The target is a WXG100 family type VII secretion target from Actinomycetes.

Target sequence: MTDQVPNPYRAAMTANRGDARPISDDLKTDLNAAVQAMDNGAWQSRVADTFYTELTGHKTTLTTAAEGVMTEFDDAIEGQEPMVDRDAWQVRWRNL
Starting binder, a minibinder of 82 residues: MEEIFNPDTLKELLKILEDTFGNETSKIIELFDILFDDPKDYDDDDYIEGRRMFALYMNTENVDLYILIKKVKKVLKLFDEE

Computed backbone of the complex, before any changes:
Amino acid sequence: MTDQVPNPYRAAMTANRGDARPISDDLKTDLNAAVQAMDNGAWQSRVADTFYTELTGHKTTLTTAAEGVMTEFDDAIEGQEPMVDRDAWQVRWRNL
Amino acid sequence: MEEIFNPDTLKELLKILEDTFGNETSKIIELFDILFDDPKDYDDDDYIEGRRMFALYMNTENVDLYILIKKVKKVLKLFDEE
């Protein structure tokens, strides 16, 4: 008979995912105002066209990175059992 | 190369980018701290790989935004210095 306790690492990752979500959502929108300024004609030239391509590329990469953080939390939680042995590393992880 | 811009609007673009860079740095640090809470098991390869993946994603973003800021400043500097 296995001596099991609720997985405290899994619980901590679930709480941390909740804390990370608003920050991740904000990162996805950080460059919206800059893109809008360029769309409104703040700077027009062949150099500005290259800049616009780089700006929108950065916005896409930032969005992918922010979504990647949330995926890492999802994967960490899904990889964990709800119950673990009392001497498992998940119990010792943060001195809960 | 022809540059067509409103100096006030381009300065506003620069302000937006600089504010975003400062806020992005703080958000990246906060996400890093949340994602990589104090581990107790240094041999857990999945934990180490997740930490590495986050660092790769976020360092690229910070560098790219800094480069974009320098490009706008270069255009504004040419205007201001005549």

Every structure and every binding effect described here was computed, not measured; the effects are plausible, but they remain predictions.

The first variant combined N6→H, E24→K and K27→L, and it was predicted to weaken binding. In the starting design, the first parent, N6 sat in a loop near the target's A42. On helix 1, E24 rested against the target's L27 and L62, while K27 lay along I23, D26 and L27 and formed a salt bridge with D30. The variant's own placement was too uncertain to read contacts from. One likely cost is that leucine, being uncharged, cannot keep the salt bridge with D30. The parent stayed as it was.

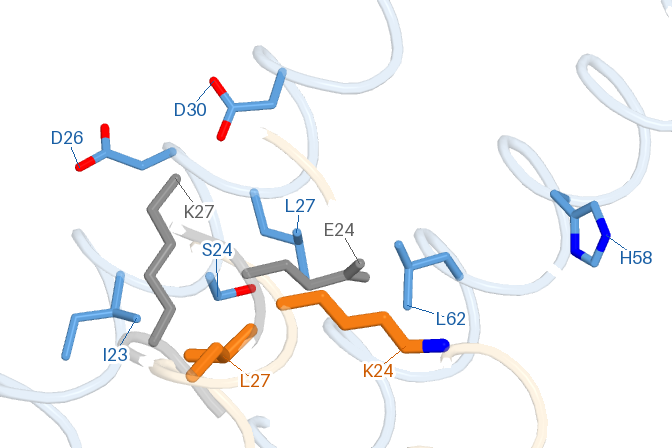
E24→K and K27→L on helix 1, with the old side chains in gray, the new ones in orange and the target's I23, S24, D26, L27, D30, H58 and L62 in blue. In every panel, a dashed line is a polar contact in that particular model; the text counts only contacts that most of the models share.

Next came L10→R, P39→F and D44→Y, tried together on the same parent. Predicted binding was weaker. L10, on helix 1, had packed against the target's W43; P39 and D44, both in loops, had only grazed W93 and W89. No reliable pose emerged for the variant, so the fate of these contacts is unknown. Arginine's charge probably suits the greasy face of W43 less well than leucine did, but the three replacements were not separated. None was kept.

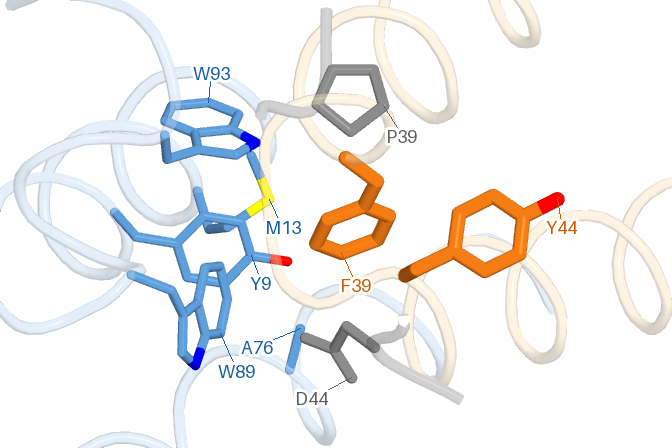
P39→F and D44→Y, with the variant laid onto the earlier design's pose, near the target's Y9, M13, A76, W89 and W93.

The third variant carried I34→S, K40→Y and L65→A, and the calculation disfavored it. I34, on helix 1, had been well buried against the target's N16, D19, A20 and F73, with its backbone hydrogen-bonded to N16. L65, on helix 2, had packed on H58, and K40, in a loop, had hovered near W93 and N95. The new pose could not be trusted. Serine and alanine are both smaller than the residues they replaced, so lost hydrophobic packing is a reasonable suspicion. The parent was unchanged.

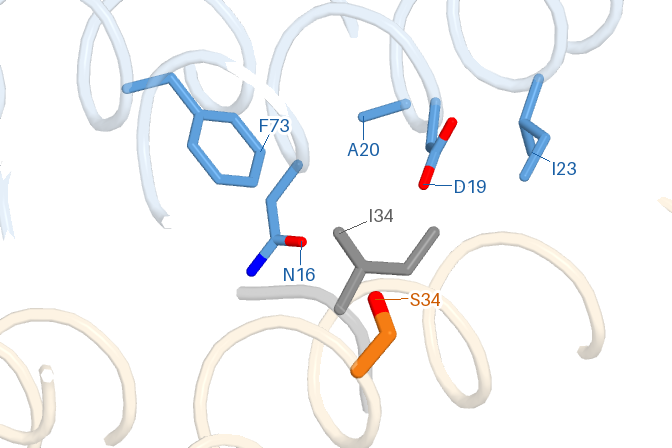
I34→S, with the variant laid onto the earlier design's pose, beside the target's N16, D19, A20, I23 and F73.

K40→L and V75→I made up the fourth variant, and computed binding was essentially unchanged. In its loop, K40 had only skirted the target's W93 and N95; L40 skirted Y9 and W89 instead. V75, near the end of helix 2, had packed on W43, and I75 did the same. Nearby, the salt bridge to the target's R94 passed from the binder's D37 to D38. Neither replacement seems to have altered a contact that mattered much, and neither was carried forward.

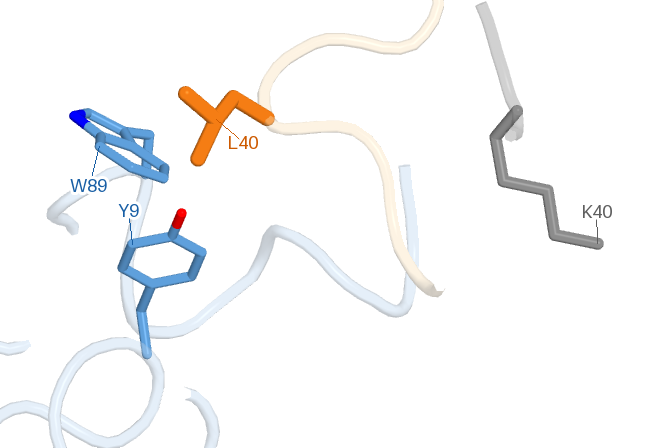
K40→L, with the old binder laid onto the new pose, near the target's Y9 and W89.

The fifth variant joined I16→E, E61→Y and K71→E. Binding was predicted to be weaker. I16, on helix 1, had packed on the target's A33 and A34. On helix 2, E61 had hydrogen-bonded to H58 and touched T61 and L62, while K71 had paired with E54 in a salt bridge. The variant gave no dependable pose. The clearest objection is to K71→E, which would set a negative charge against the target's negative E54, though the other two may also have hurt. The parent remained in place.

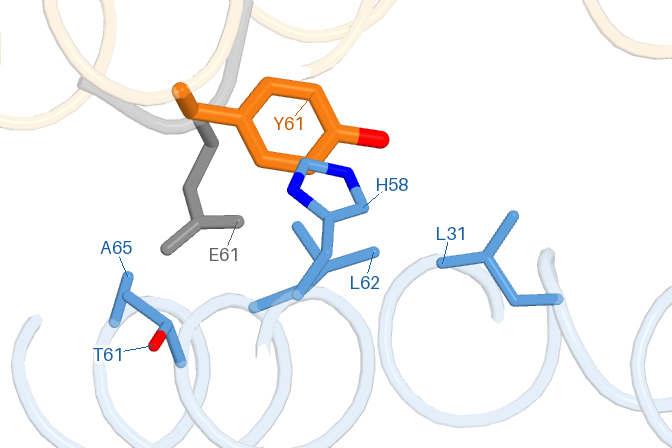
E61→Y, with the variant laid onto the earlier design's pose, near the target's L31, H58, T61, L62 and A65.

K27→I, M58→A and K71→H were then tested as a set, and the set was predicted to impair binding. K27 had bridged to the target's D30 while lying against I23, D26 and L27; M58, on helix 2, had packed on A65; K71 had held its salt bridge with E54. Again the model could not place the variant with confidence. Isoleucine has no charge to offer D30, which may account for part of the loss. All three were dropped.

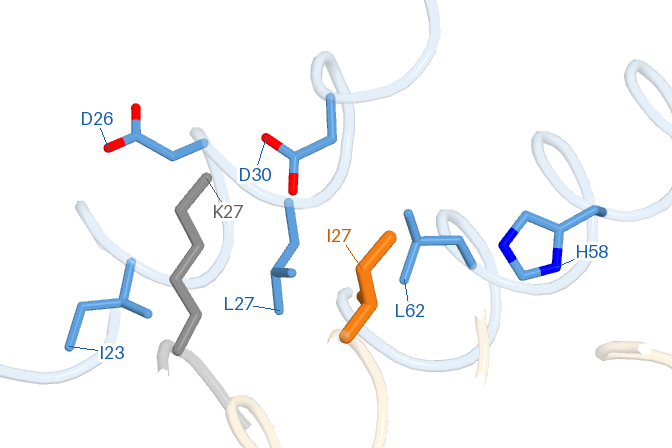
K27→I, with the variant laid onto the earlier design's pose, near the target's I23, D26, L27, D30, H58 and L62.

The seventh variant held two replacements, N6→F and E24→W, and computed binding went down. Both put a large aromatic ring where a smaller polar side chain had been. N6 had merely come near the target's A42, whereas E24 had packed on L27 and L62. With no trustworthy pose, it is unclear where either ring would go; crowding is one possibility, particularly at position 24. The parent kept both original residues.

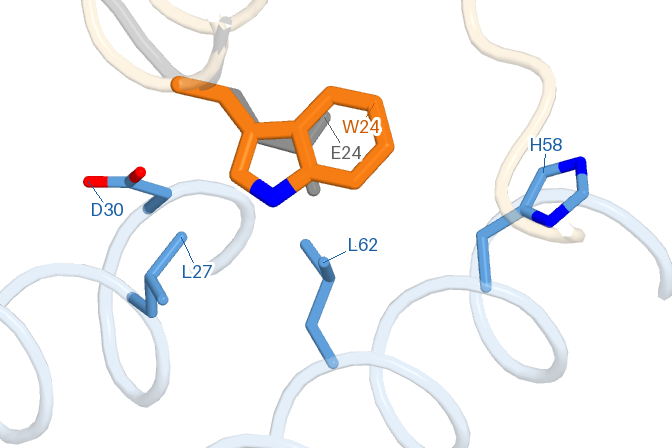
E24→W on helix 1, near the target's L27, D30, H58 and L62.

With M1→D and D44→W, the eighth variant changed two loop positions, and predicted binding held about level. M1 had packed on the target's R46, and D1 made no lasting contact there, despite a charge opposite to arginine's. D44 had only brushed W89; W44 found nothing steady to touch. The one gain was elsewhere, where the binder's I28 settled on the target's L27. The result suggests that M1's contact was worth little. Neither replacement was adopted.

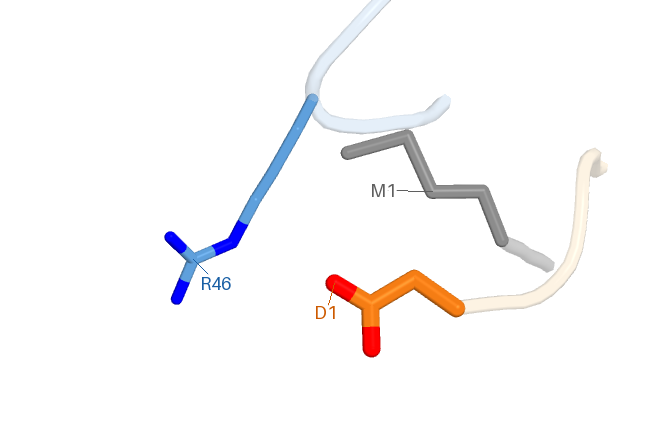
M1→D, with the old binder laid onto the new pose, near the target's R46.

The ninth variant introduced L35→M and D38→G, and the calculation favored it. L35, toward the end of helix 1, had packed on the target's F73; M35 reached both F73 and V69. In the loop just after, D38 had skimmed W93 and R94, while G38 came close to Y9, M13, N16, F73 and W93. The neighboring D37 gained a backbone hydrogen bond to N16, and P39 packed on M13. Methionine's long, flexible side chain probably helped cover more hydrophobic surface, but the two replacements were not tested apart. Both were carried forward into a new parent.

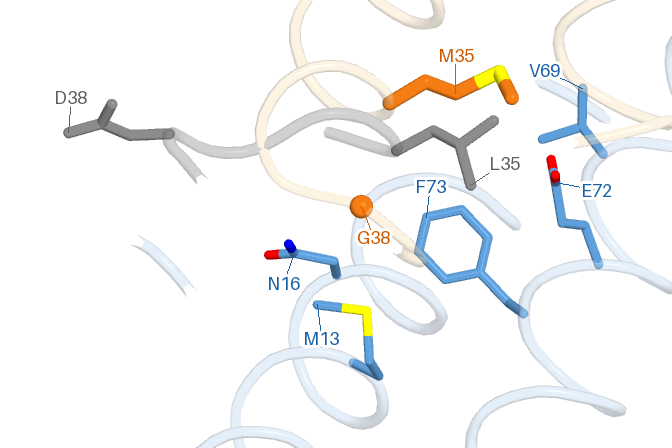
L35→M and D38→G, with the target's M13, N16, V69, E72 and F73.

On that parent, E3→Y, I16→T and K71→R were tried together. Predicted binding was weaker. E3, in the opening loop, had hydrogen-bonded to the target's W43 and S45; Y3 only came near Q44. The other two positions kept their contacts: T16 still lay on A33 and A34, and R71 still bridged to E54. Losing the hydrogen bonds at position 3 is therefore the most visible cost, though not a proven one. The parent from L35→M and D38→G stood.

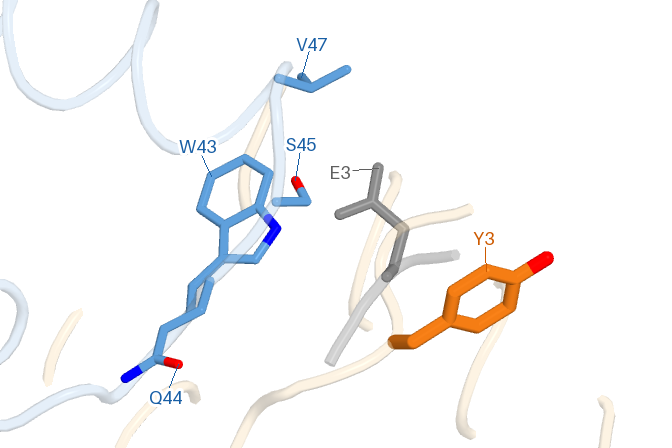
E3→Y in the opening loop, near the target's W43, Q44, S45 and V47.

N6→Y and I48→V formed the eleventh variant, which was predicted to weaken binding. Y6 stayed at the fringe, close to the target's G41 and A42, much as N6 had been. I48, at the start of helix 2, had packed on E72, but V48 made no steady contact, perhaps because valine is shorter. Farther off, D37 lost both its backbone hydrogen bond to N16 and its packing on W93. Which replacement caused that shift cannot be told, and neither was kept.

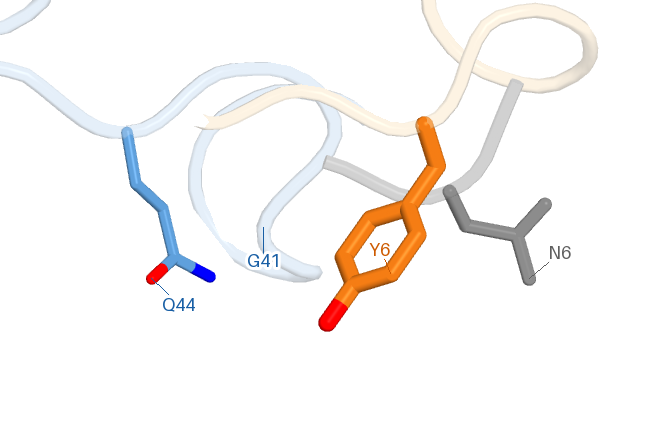
N6→Y, near the target's G41 and Q44.

Three lysines came next, as E30→K, Y42→K and I48→K, and computed binding was about the same. K30 still packed on the target's I23, and K48 stayed loosely near E72. The surprise was Y42, a loop residue that had packed on W89 and L96 and hydrogen-bonded to the backbone of W93. K42 made no steady contact at all. The contacts do not explain why such a loss carried so little predicted cost. The parent was not altered.

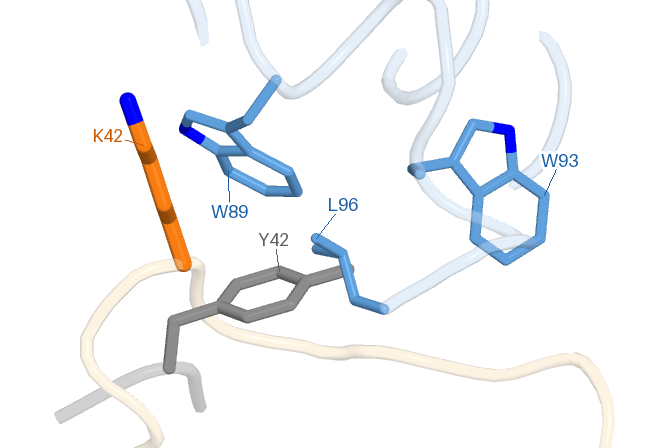
Y42→K, near the target's W89, W93 and L96.

The thirteenth variant paired I16→H with E61→M, and predicted binding was far stronger. On helix 1, H16 packed on the target's A33 and A34 just as I16 had. On helix 2, E61 had hydrogen-bonded to H58 and packed on H58 and T61; M61 gave up the hydrogen bond and packed on H58, L62 and A65. An uncharged, hydrophobic side chain likely suits L62 and A65 better than glutamate does. Still, the pair was never split, so the credit is shared. Both joined the parent.

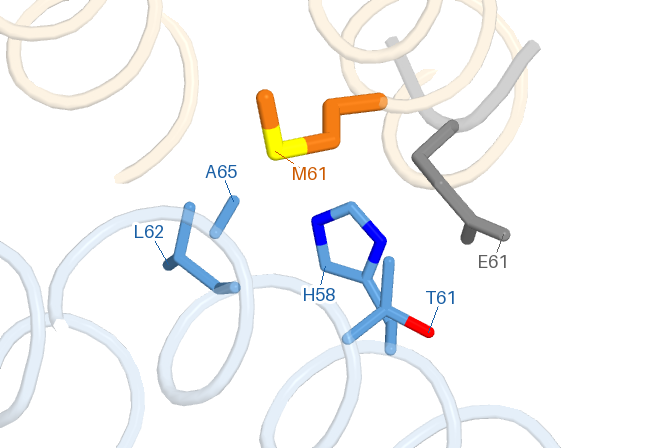
E61→M on helix 2, with the target's H58, T61, L62 and A65.

E24→A, K27→H and I34→L followed on the new parent, and together they were predicted to impair binding severely. E24 had hydrogen-bonded to the target's H58 and packed on L27 and L62; A24, much shorter, touched only D30. H27 kept I23, D26 and L27 and exchanged the salt bridge with D30 for a hydrogen bond. L34 kept N16, D19 and A20 but lost F73. Alanine's small size plausibly explains the loss at position 24, but the total cannot be divided among the three. None was retained.

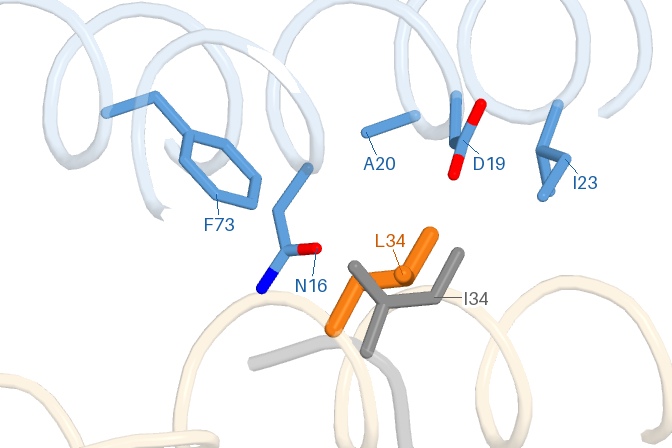
I34→L on helix 1, near the target's N16, D19, A20, I23 and F73.

K27→H returned in the fifteenth variant, now with T60→Q and D64→N, and binding was predicted to strengthen. H27 again packed on the target's I23, D26 and L27 and hydrogen-bonded to D30. Q60, like T60, made no steady contact. N64 rested on H58 as D64 had, but without the negative charge. Histidine is evidently tolerated at position 27 in the model, perhaps because it can still offer D30 a polar partner. What each replacement added is unknown. All three were carried forward.

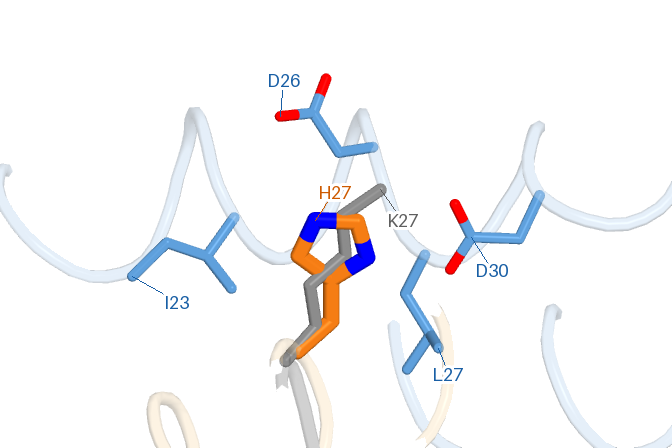
K27→H on helix 1, with the target's I23, D26, L27 and D30.

The next variant brought I34→L together with F54→W, and computed binding dropped sharply. L34 once more held N16, D19 and A20 while losing the target's F73. W54, on helix 2, actually touched more than F54 had, adding T64, G68 and E72 to A65 and V69. Elsewhere, M35 lost E72 and I28 lost L27. The larger ring may have pushed its surroundings out of place, so more contacts did not mean a better prediction. The parent was left intact.

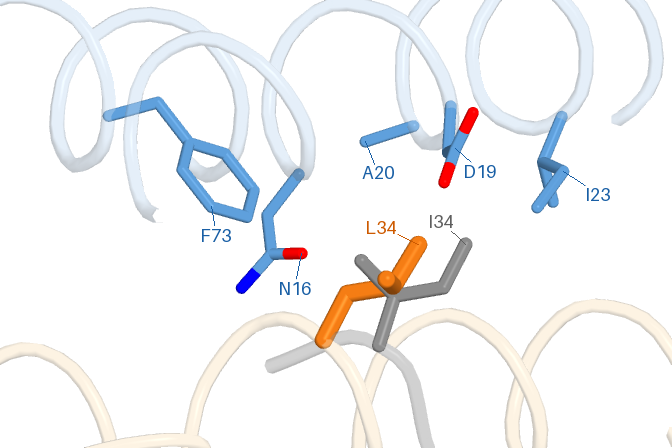
I34→L, here made alongside F54→W, near the target's N16, D19, A20, I23 and F73.

D37→E and V72→I were small changes on paper, yet predicted binding was far weaker. D37, in the loop after helix 1, had been hydrogen-bonded to the target's N16 through both backbone and side chain, had packed on W93 and had bridged to R94. V72, on helix 2, had packed on F51. The variant's pose was not reliable. Glutamate keeps the charge but is longer, which may not fit so closely engaged a site. Both original residues stayed.

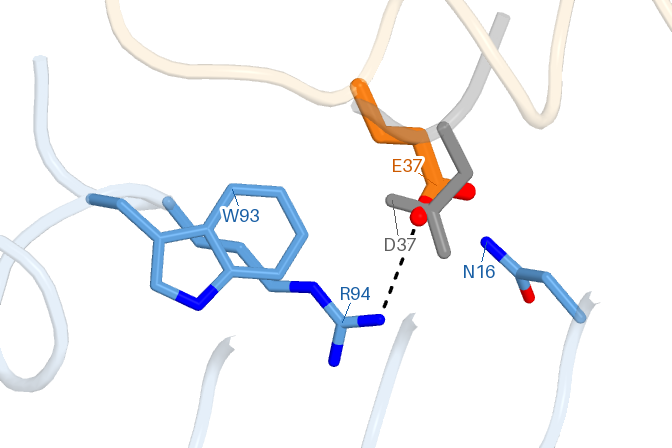
D37→E in the loop after helix 1, near the target's N16, W93 and R94.

I34→L appeared again in the eighteenth variant, beside L68→K, and the calculation strongly disfavored the pair. L34 repeated its pattern, keeping N16, D19 and A20 but not the target's F73. K68, on helix 2, still lay against F51, E54 and L55, as L68 had. At the other end of the interface, L10 lost W43 and L13 lost F51. A charged lysine beside F51 and L55 is probably a poor exchange for leucine, though position 34 may share the blame. Neither was accepted.

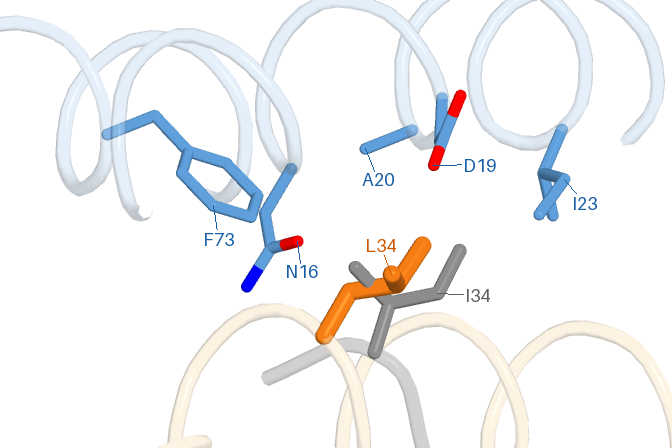
I34→L, here made alongside L68→K, near the target's N16, D19, A20, I23 and F73.

The nineteenth variant contained E3→G and E30→N, and it was predicted to bind far more weakly. E3 had hydrogen-bonded to the target's W43 and S45 and packed on S45; E30, on helix 1, had packed on I23. No pose could be relied on. Glycine has no side chain with which to replace E3's hydrogen bonds, a likely part of the loss, while the share due to E30→N is unknown. The parent survived unchanged.

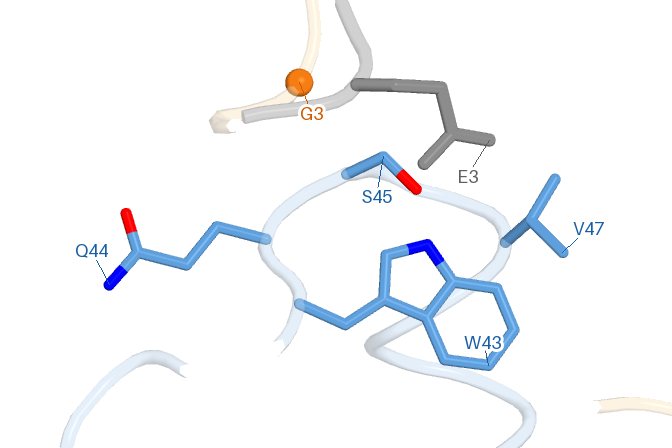
E3→G in the opening loop, near the target's W43, Q44, S45 and V47.

That was the last variant, and the overall best was the fifteenth. It differs from the start by I16→H, K27→H, L35→M, D38→G, T60→Q, E61→M and D64→N, and its predicted binding is far stronger than the starting design's.

Final binder sequence: MEEIFNPDTLKELLKHLEDTFGNETSHIIELFDIMFDGPKDYDDDDYIEGRRMFALYMNQMNVNLYILIKKVKKVLKLFDEE

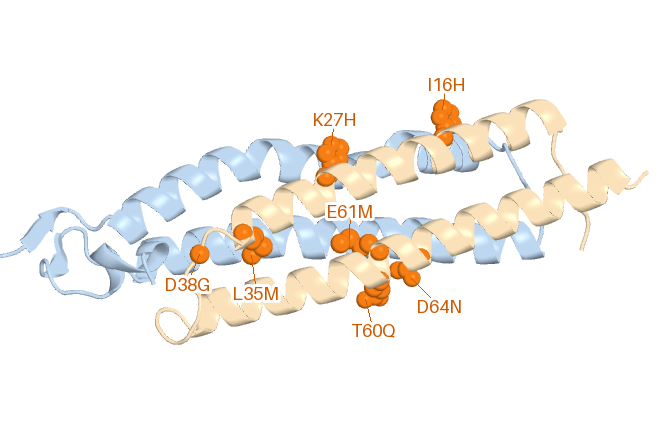
The whole final complex, with the target in pale blue, the binder in pale orange and the side chains that differ from the start as orange spheres.

What does this target want from a binder? The predictions favor two helices with hydrophobic side chains facing its own. On helix 1, L10 lies on the target's W43, L13 on A34, M38 and F51, and I34 on N16, D19, A20 and F73. Position 34 deserves particular care: every variant with serine or leucine there did worse, although always with other replacements. Methionine is favored at 35, facing V69, E72 and F73, and at 61, facing H58, L62 and A65. On helix 2, L68 is best left hydrophobic against F51 and L55.

Polar side chains matter at a few fixed points. E3 hydrogen-bonds to the target's W43 and S45, and both tyrosine and glycine there came with losses. D37 serves N16 and R94, and even glutamate fared badly in its one test. Position 27 needs a partner for D30: lysine or histidine provides one, while leucine and isoleucine do not. E24 is worth keeping beside H58 and L62, since lysine, tryptophan and alanine all appeared in weaker variants. K71 pairs with E54; arginine preserved that bridge, but in a variant that lost ground overall.

Things to avoid are a negative charge facing E54, an oversized ring in a packed spot such as position 54, and the assumption that more contacts mean better binding. Positions 1, 40 and 42 look more forgiving. Because replacements were always made in groups, these lessons are best treated as leads to test one at a time.